# Substitutions in a minibinder against a Streptomyces acyl carrier protein

The target was an acyl carrier protein from Streptomyces.

Target sequence: MSSSSAQVSALLVNRFGVEADEIQAGTRMSDLDLDSLALVEFTLVAEQEFGVKLSDEEVSPENTVEEIAGLIDAKIAGDKALR

Starting binder: SRLERIARQIEEKKRMIYETVAEIRRLRRILASGEAGGEERREIEQEIEELKRRAFRLFGEVRELRAQQ

Computed backbone of the complex, before any changes:
Amino acid sequence: MSSSSAQVSALLVNRFGVEADEIQAGTRMSDLDLDSLALVEFTLVAEQEFGVKLSDEEVSPENTVEEIAGLIDAKIAGDKALR
Amino acid sequence: SRLERIARQIEEKKRMIYETVAEIRRLRRILASGEAGGEERREIEQEIEELKRRAFRLFGEVRELRAQQ
Repeated sequence: MSSSSAQVSALLVNRFGVEADEIQAGTRMSDLDLDSLALVEFTLVAEQEFGVKLSDEEVSPENTVEEIAGLIDAKIAGDKALR
Repeated sequence: SRLERIARQIEEKKRMIYETVAEIRRLRRILASGEAGGEERREIEQEIEELKRRAFRLFGEVRELRAQQ
């Protein structure tokens, strides 16, 4: 279970007009009626909010919200693992 | 017509957004390669931040234009 999942959901609801009840287990980005431009914007906003680097190649319509939150968690952990 | 002009403006701004994001990606690849250091690295990081601000402005402009349709 991703520690960033609630924050990603809140971002979609608050900044992208997604209804909270649209986000369920297995919800894909394509299920949220976000066009390709909205996905680009989401990627940039998420980078700012989470302090990570994301690319358009890592975020696709087929990805679930939970998968994207997991990707973000992995990038946060990778940055902290630098010793 | 007015609607056709608005549609052309939206498409032009979308193109500018995609170009801006592509430049961000290219600059990030340079930083990841480790070849840039010192002052060059700081200049690239500053350019990336300026490009991000430009992209966010363009997103807002697209939203405003879409509201006029």

Every structure and binding effect described here was predicted by computation rather than measured.

## Round 1: F56T

F56T, in the binder's second helix, decreased predicted affinity. The phenylalanine had rested against target L44 and V45, whereas threonine made no lasting contact and was probably too short to cover that hydrophobic patch. Binder Y18 picked up target L37, but the starting design remained the parent (the best design so far).

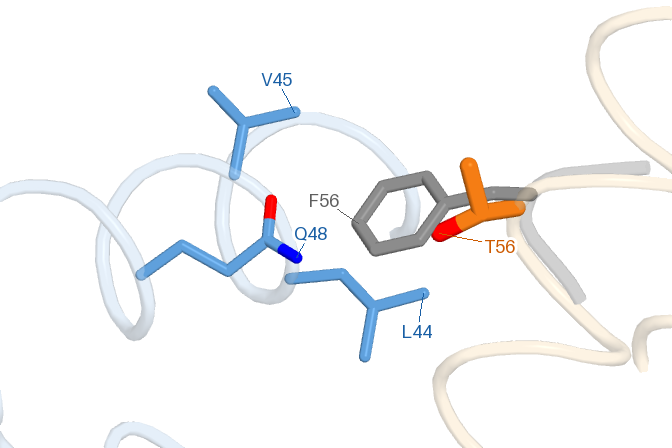
F56T near target L44, V45 and Q48, with the old side chain in gray, the new one in orange and target residues in blue. Dashes in these pictures mark polar contacts in a single prediction; the text goes by what most predictions agree on, which may be fewer bonds.

## Round 2: Y18F

Predicted affinity decreased with Y18F, in the first helix. Removing the hydroxyl cost a hydrogen bond to target S36, and the ring settled against target L37 and V40 instead. That packing apparently did not compensate, and the substitution was dropped.

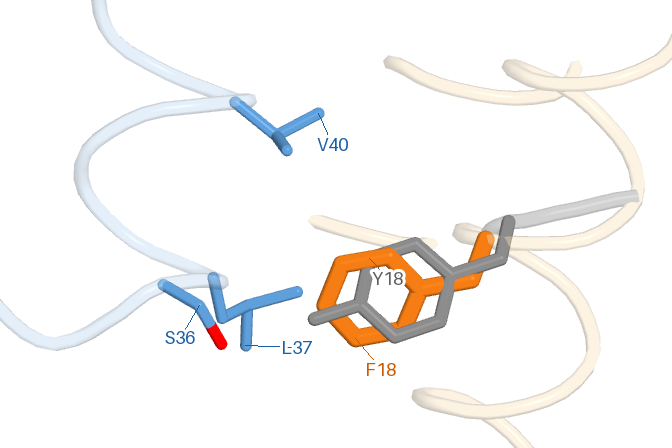
Y18F with target S36, L37 and V40.

## Round 3: R28F

R28F increased predicted affinity and became the new parent. The arginine, in the first helix, had formed a salt bridge with target E47. Phenylalanine instead lay against target K53, whose long aliphatic stem can accommodate a ring.

Meanwhile, binder R25 took over the bridge to E47 and hydrogen bonded to the backbone of target L54. The likely benefit was that the binder added packing while still pairing with the acid.

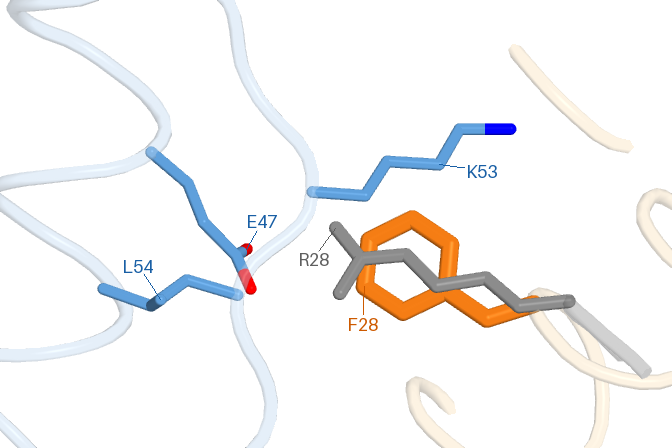
R28F with target E47, K53 and L54.

## Round 4: Q46R

With Q46R, predicted affinity was essentially unchanged. Neither side chain at this second-helix position made steady contact with the target, so the added charge presumably had no partner. The parent was retained.

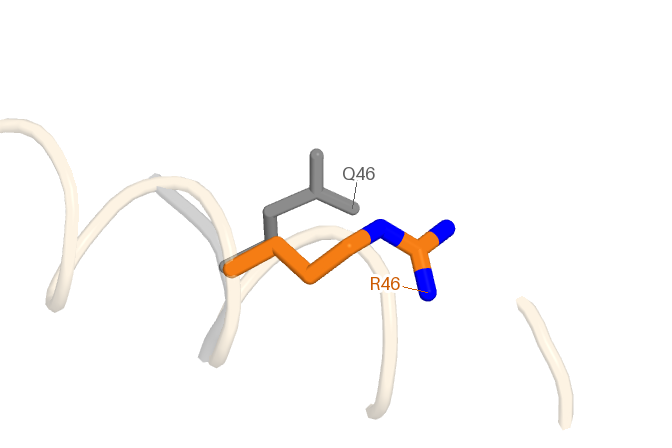
Q46R, with no target residue close enough to be drawn.

## Round 5: I17S + I24L + F56Y

The combination I17S + I24L + F56Y sharply decreased predicted affinity and was discarded. In the parent, I17 had leaned on target L37, I24 had grazed target L44, and F56 had covered L44 and V45. The variant could not be placed reliably on the target. Adding polar groups at two hydrophobic contacts was a plausible cause, though this round could not separate the three changes.

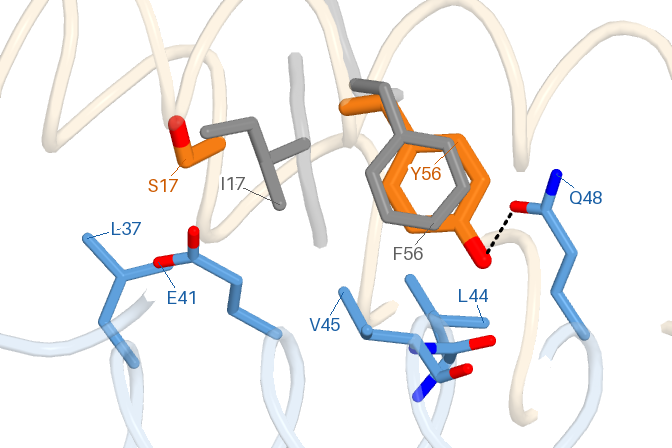
F56Y and I17S with target L37, E41, L44, V45 and Q48.

## Round 6: K14S + I17N + Y18R

A large decrease in predicted affinity followed K14S + I17N + Y18R, so the parent stayed. These first-helix positions had packed against target L37 (K14 and I17) and V40 (Y18). Serine and asparagine made no stable contacts, and arginine only brushed L37.

The binder also shifted. Its F28 moved from target K53 to S55 and D56, its K52 met target E47, and R25 lost both its salt bridge and its backbone hydrogen bond. Stripping the nonpolar cover from L37 and V40 may have loosened the whole arrangement.

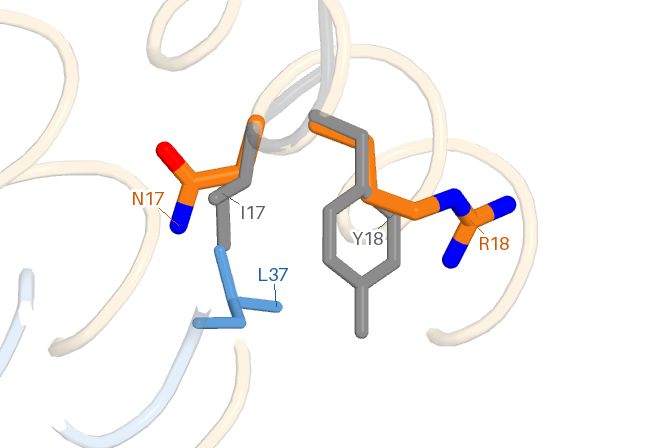
Y18R and I17N near target L37, with the old binder laid onto the new pose.

## Round 7: F56Y

On its own, F56Y decreased predicted affinity steeply and was rejected. Where phenylalanine had packed against target L44 and V45, tyrosine left the complex without a trustworthy pose. The only difference was a hydroxyl, which suggested that the site could not accept the extra length or polarity. This change alone could have accounted for round 5.

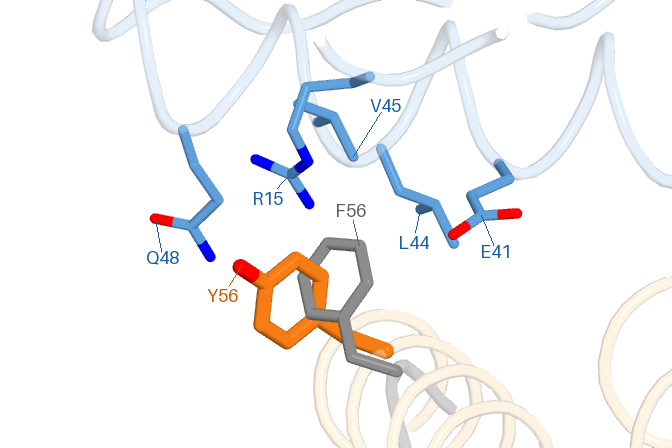
F56Y with target R15, E41, L44, V45 and Q48.

## Round 8: Y18Q + I24L + F56Y

Predicted affinity decreased heavily with Y18Q + I24L + F56Y, which was not kept. The substitutions replaced the residues touching target V40 (Y18), L44 lightly (I24), and L44 and V45 (F56), and no convincing binding mode emerged. Since F56Y had done similar damage alone, little could be learned about the other two.

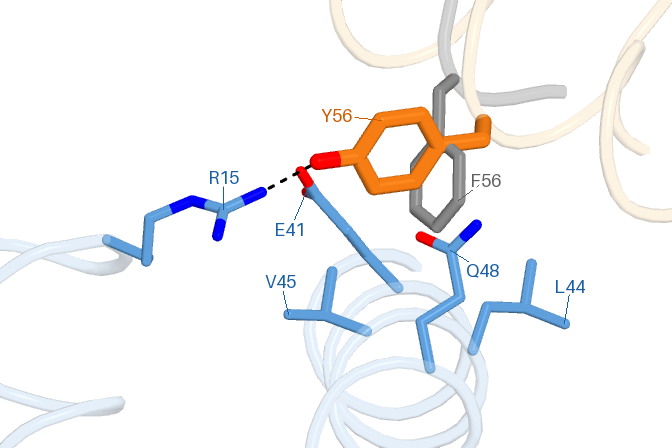
F56Y from this combination, with target R15, E41, L44, V45 and Q48.

## Round 9: F56L

F56L left predicted affinity about level, and the parent kept its phenylalanine. Leucine preserved the packing on target L44 and V45, although the pose moved: binder K52 reached target E47, R25 lost its bonds to target E47 and L54, and F28 left target K53. Taken with threonine and tyrosine, this implied that position 56 needed a sizeable, fully nonpolar side chain, not necessarily an aromatic one.

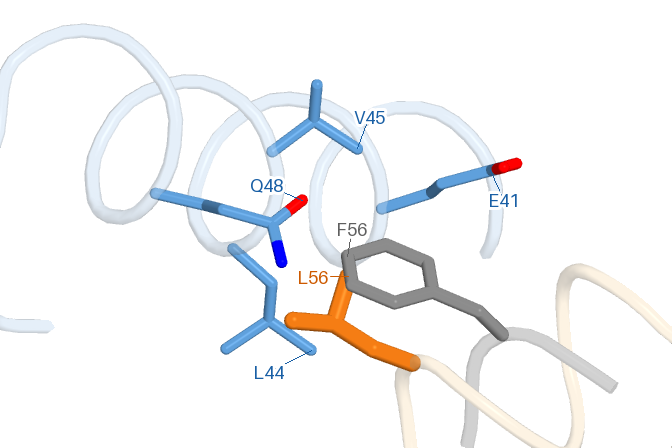
F56L with target E41, L44, V45 and Q48.

## Round 10: K52F

Predicted affinity increased with K52F, which was carried forward. The lysine, one helical turn from F56, had made no steady contact in the parent. Phenylalanine reached target L44, E47 and Q48, probably extending the hydrophobic core over the leucine and the stems of its polar neighbors. The gain came despite losing binder V21's contact with target V40 and R25's hydrogen bond to the target L54 backbone.

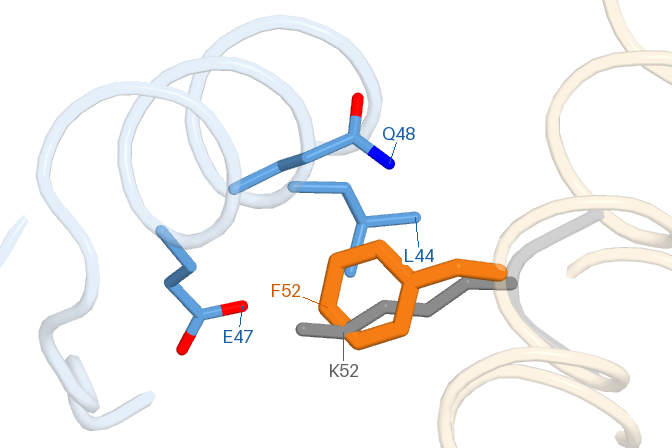
K52F with target L44, E47 and Q48.

## Round 11: R25M + F52H + V62T

R25M + F52H + V62T brought a large decrease in predicted affinity and was set aside. In the parent, R25 had bridged target E47 and D56, F52 had covered target L44, E47 and Q48, and V62 had just reached target L37. The variant's placement was uncertain. Lost charge pairing and a more polar ring could both have contributed.

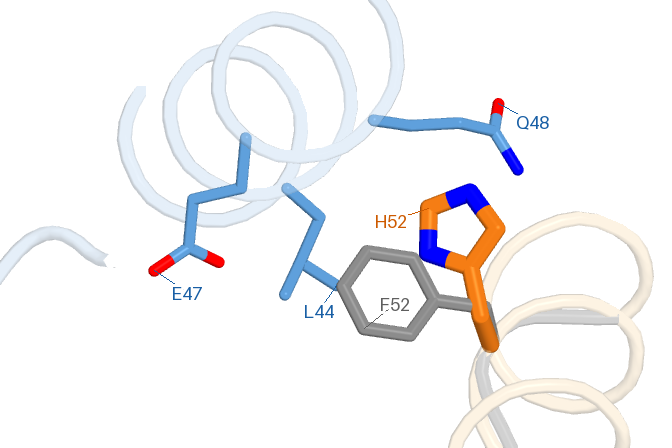
F52H with target L44, E47 and Q48, the variant laid onto the earlier design's pose.

## Round 12: R25F

R25F alone decreased predicted affinity drastically, so arginine stayed. Phenylalanine could not replace the salt bridges to target E47 and D56, and no reliable pose was found. Unlike position 28 a turn away, this position seemed to need a positive charge, consistent with the methionine variant in round 11.

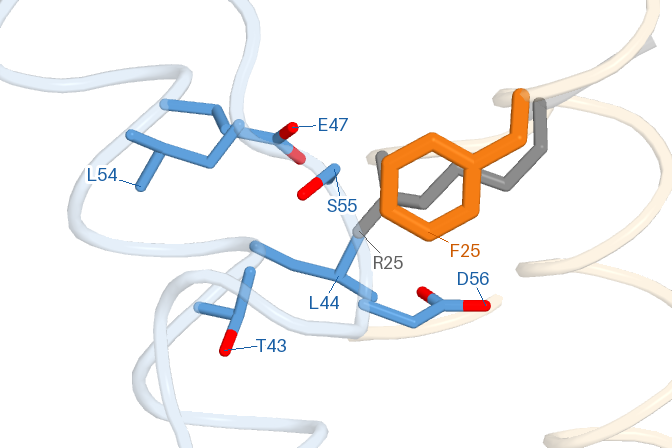
R25F with target T43, L44, E47, L54, S55 and D56, the variant laid onto the earlier design's pose.

## Round 13: F28Y + F56W + F59A

With F28Y + F56W + F59A, predicted affinity decreased greatly, and the parent was unchanged. F28 had touched target E47 and K53, F56 had covered target L44, V45 and Q48, and F59 had spanned target L37, V40, E41 and L44. The variant could not be docked with confidence. Tryptophan may have crowded its site while alanine left a cavity, but neither was tested alone.

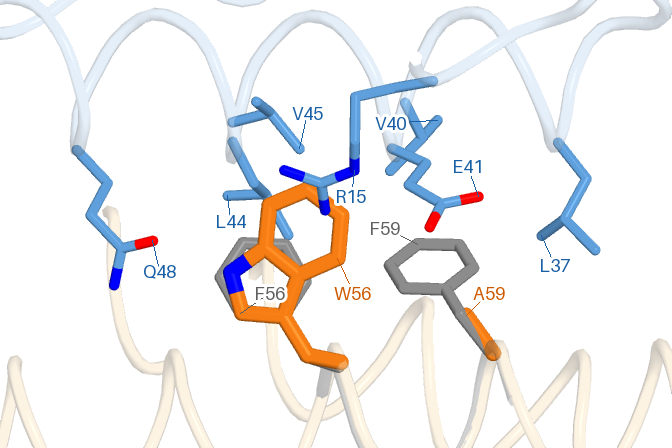
F56W and F59A with target R15, L37, V40, E41, L44, V45 and Q48, the variant laid onto the earlier design's pose.

## Round 14: F28Y + L31I + R63E

F28Y + L31I + R63E increased predicted affinity, making this the parent. Tyrosine kept the packing on target E47 and K53 and added a hydrogen bond to E47. Position 31 made no steady contact before or after. R63E gave up a salt bridge to target E41, and binder F59 lost touch with target L44.

The new hydrogen bond was an appealing explanation, but no variant isolated it, and the contacts offered no reason for the other two substitutions to help.

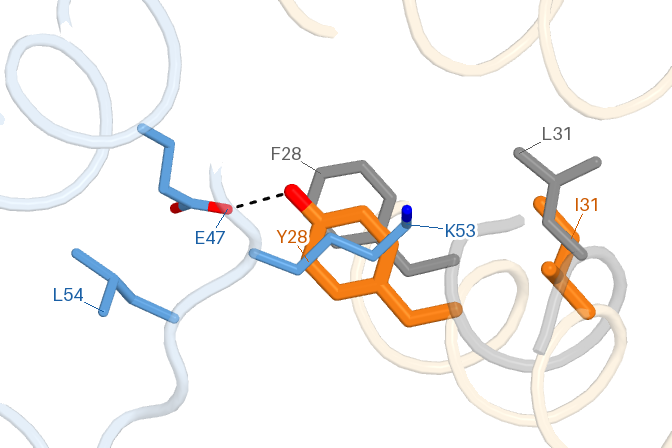
F28Y and L31I with target E47, K53 and L54.

## Round 15: I17S + F56I + R66K

Predicted affinity decreased markedly with I17S + F56I + R66K, which was not adopted. The original residues had supplied packing on target L37 (I17), packing on target L44, V45 and Q48 (F56), and a salt bridge to target D35 (R66). No dependable pose remained. Serine offered little nonpolar surface, branched isoleucine might have fitted poorly, and lysine had less reach, so any of them could have mattered.

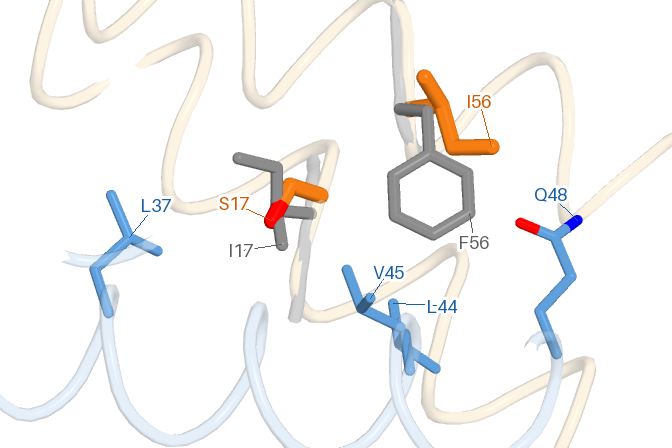
F56I and I17S with target L37, L44, V45 and Q48, the variant laid onto the earlier design's pose.

## Round 16: Y18L + F56H + F59G

Y18L + F56H + F59G caused a severe decrease in predicted affinity, leaving the parent in place. The three rings had together covered target L37, V40, E41, L44, V45 and Q48, and without them the binding mode was unresolved. Histidine's polarity, the gap left by glycine and glycine's tendency to weaken helices were all plausible contributors.

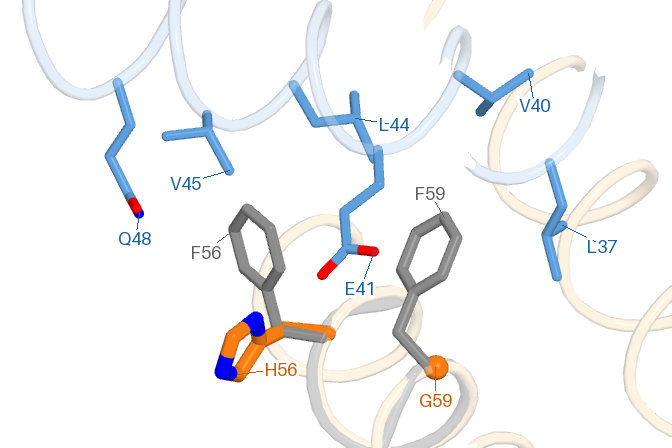
F56H and F59G with target L37, V40, E41, L44, V45 and Q48, the variant laid onto the earlier design's pose.

## The final design and what the target favored

The best design came from round 14 and carried R28Y + L31I + K52F + R63E relative to the start. Its interface was modelled confidently, and its predicted affinity was far higher than the starting binder's.

Final binder: SRLERIARQIEEKKRMIYETVAEIRRLYRIIASGEAGGEERREIEQEIEELFRRAFRLFGEVEELRAQQ

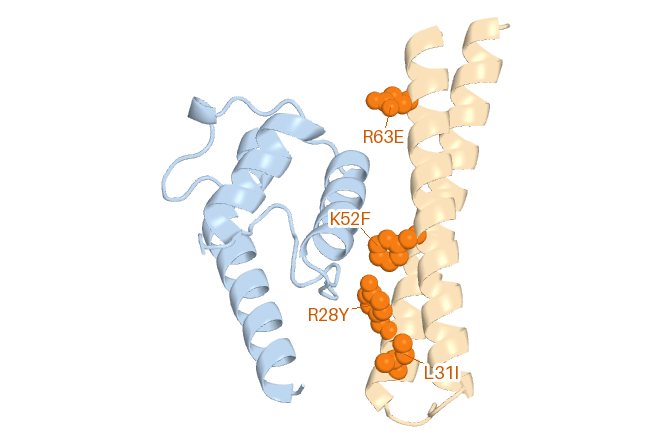
The final complex, with the target in pale blue, the binder in pale orange and side chains that differ from the start as orange spheres.

The predictions favored broad nonpolar coverage of the target helix running through L37, V40, L44 and V45. Binder I17 and Y18 covered L37, F59 spanned L37, V40 and E41, and V21, F52 and F56 gathered around L44. Phenylalanine beat lysine at binder position 52, and position 56 accepted phenylalanine or leucine.

Around that core, the predictions favored a ring at binder position 28, against target K53, with tyrosine also bonding to target E47. Tyrosine was preferred to phenylalanine at position 18, although its early hydrogen bond did not persist. Arginine was favored at 25, near target E47 and D56, even though its bridges were not among the final model's steady contacts. Binder R66 paired with target D35 but was never varied alone.

The clearest things to avoid were threonine or tyrosine at binder position 56 and phenylalanine at 25. Small or polar replacements at 17 and 59 also accompanied large predicted losses, though only in combination with other substitutions.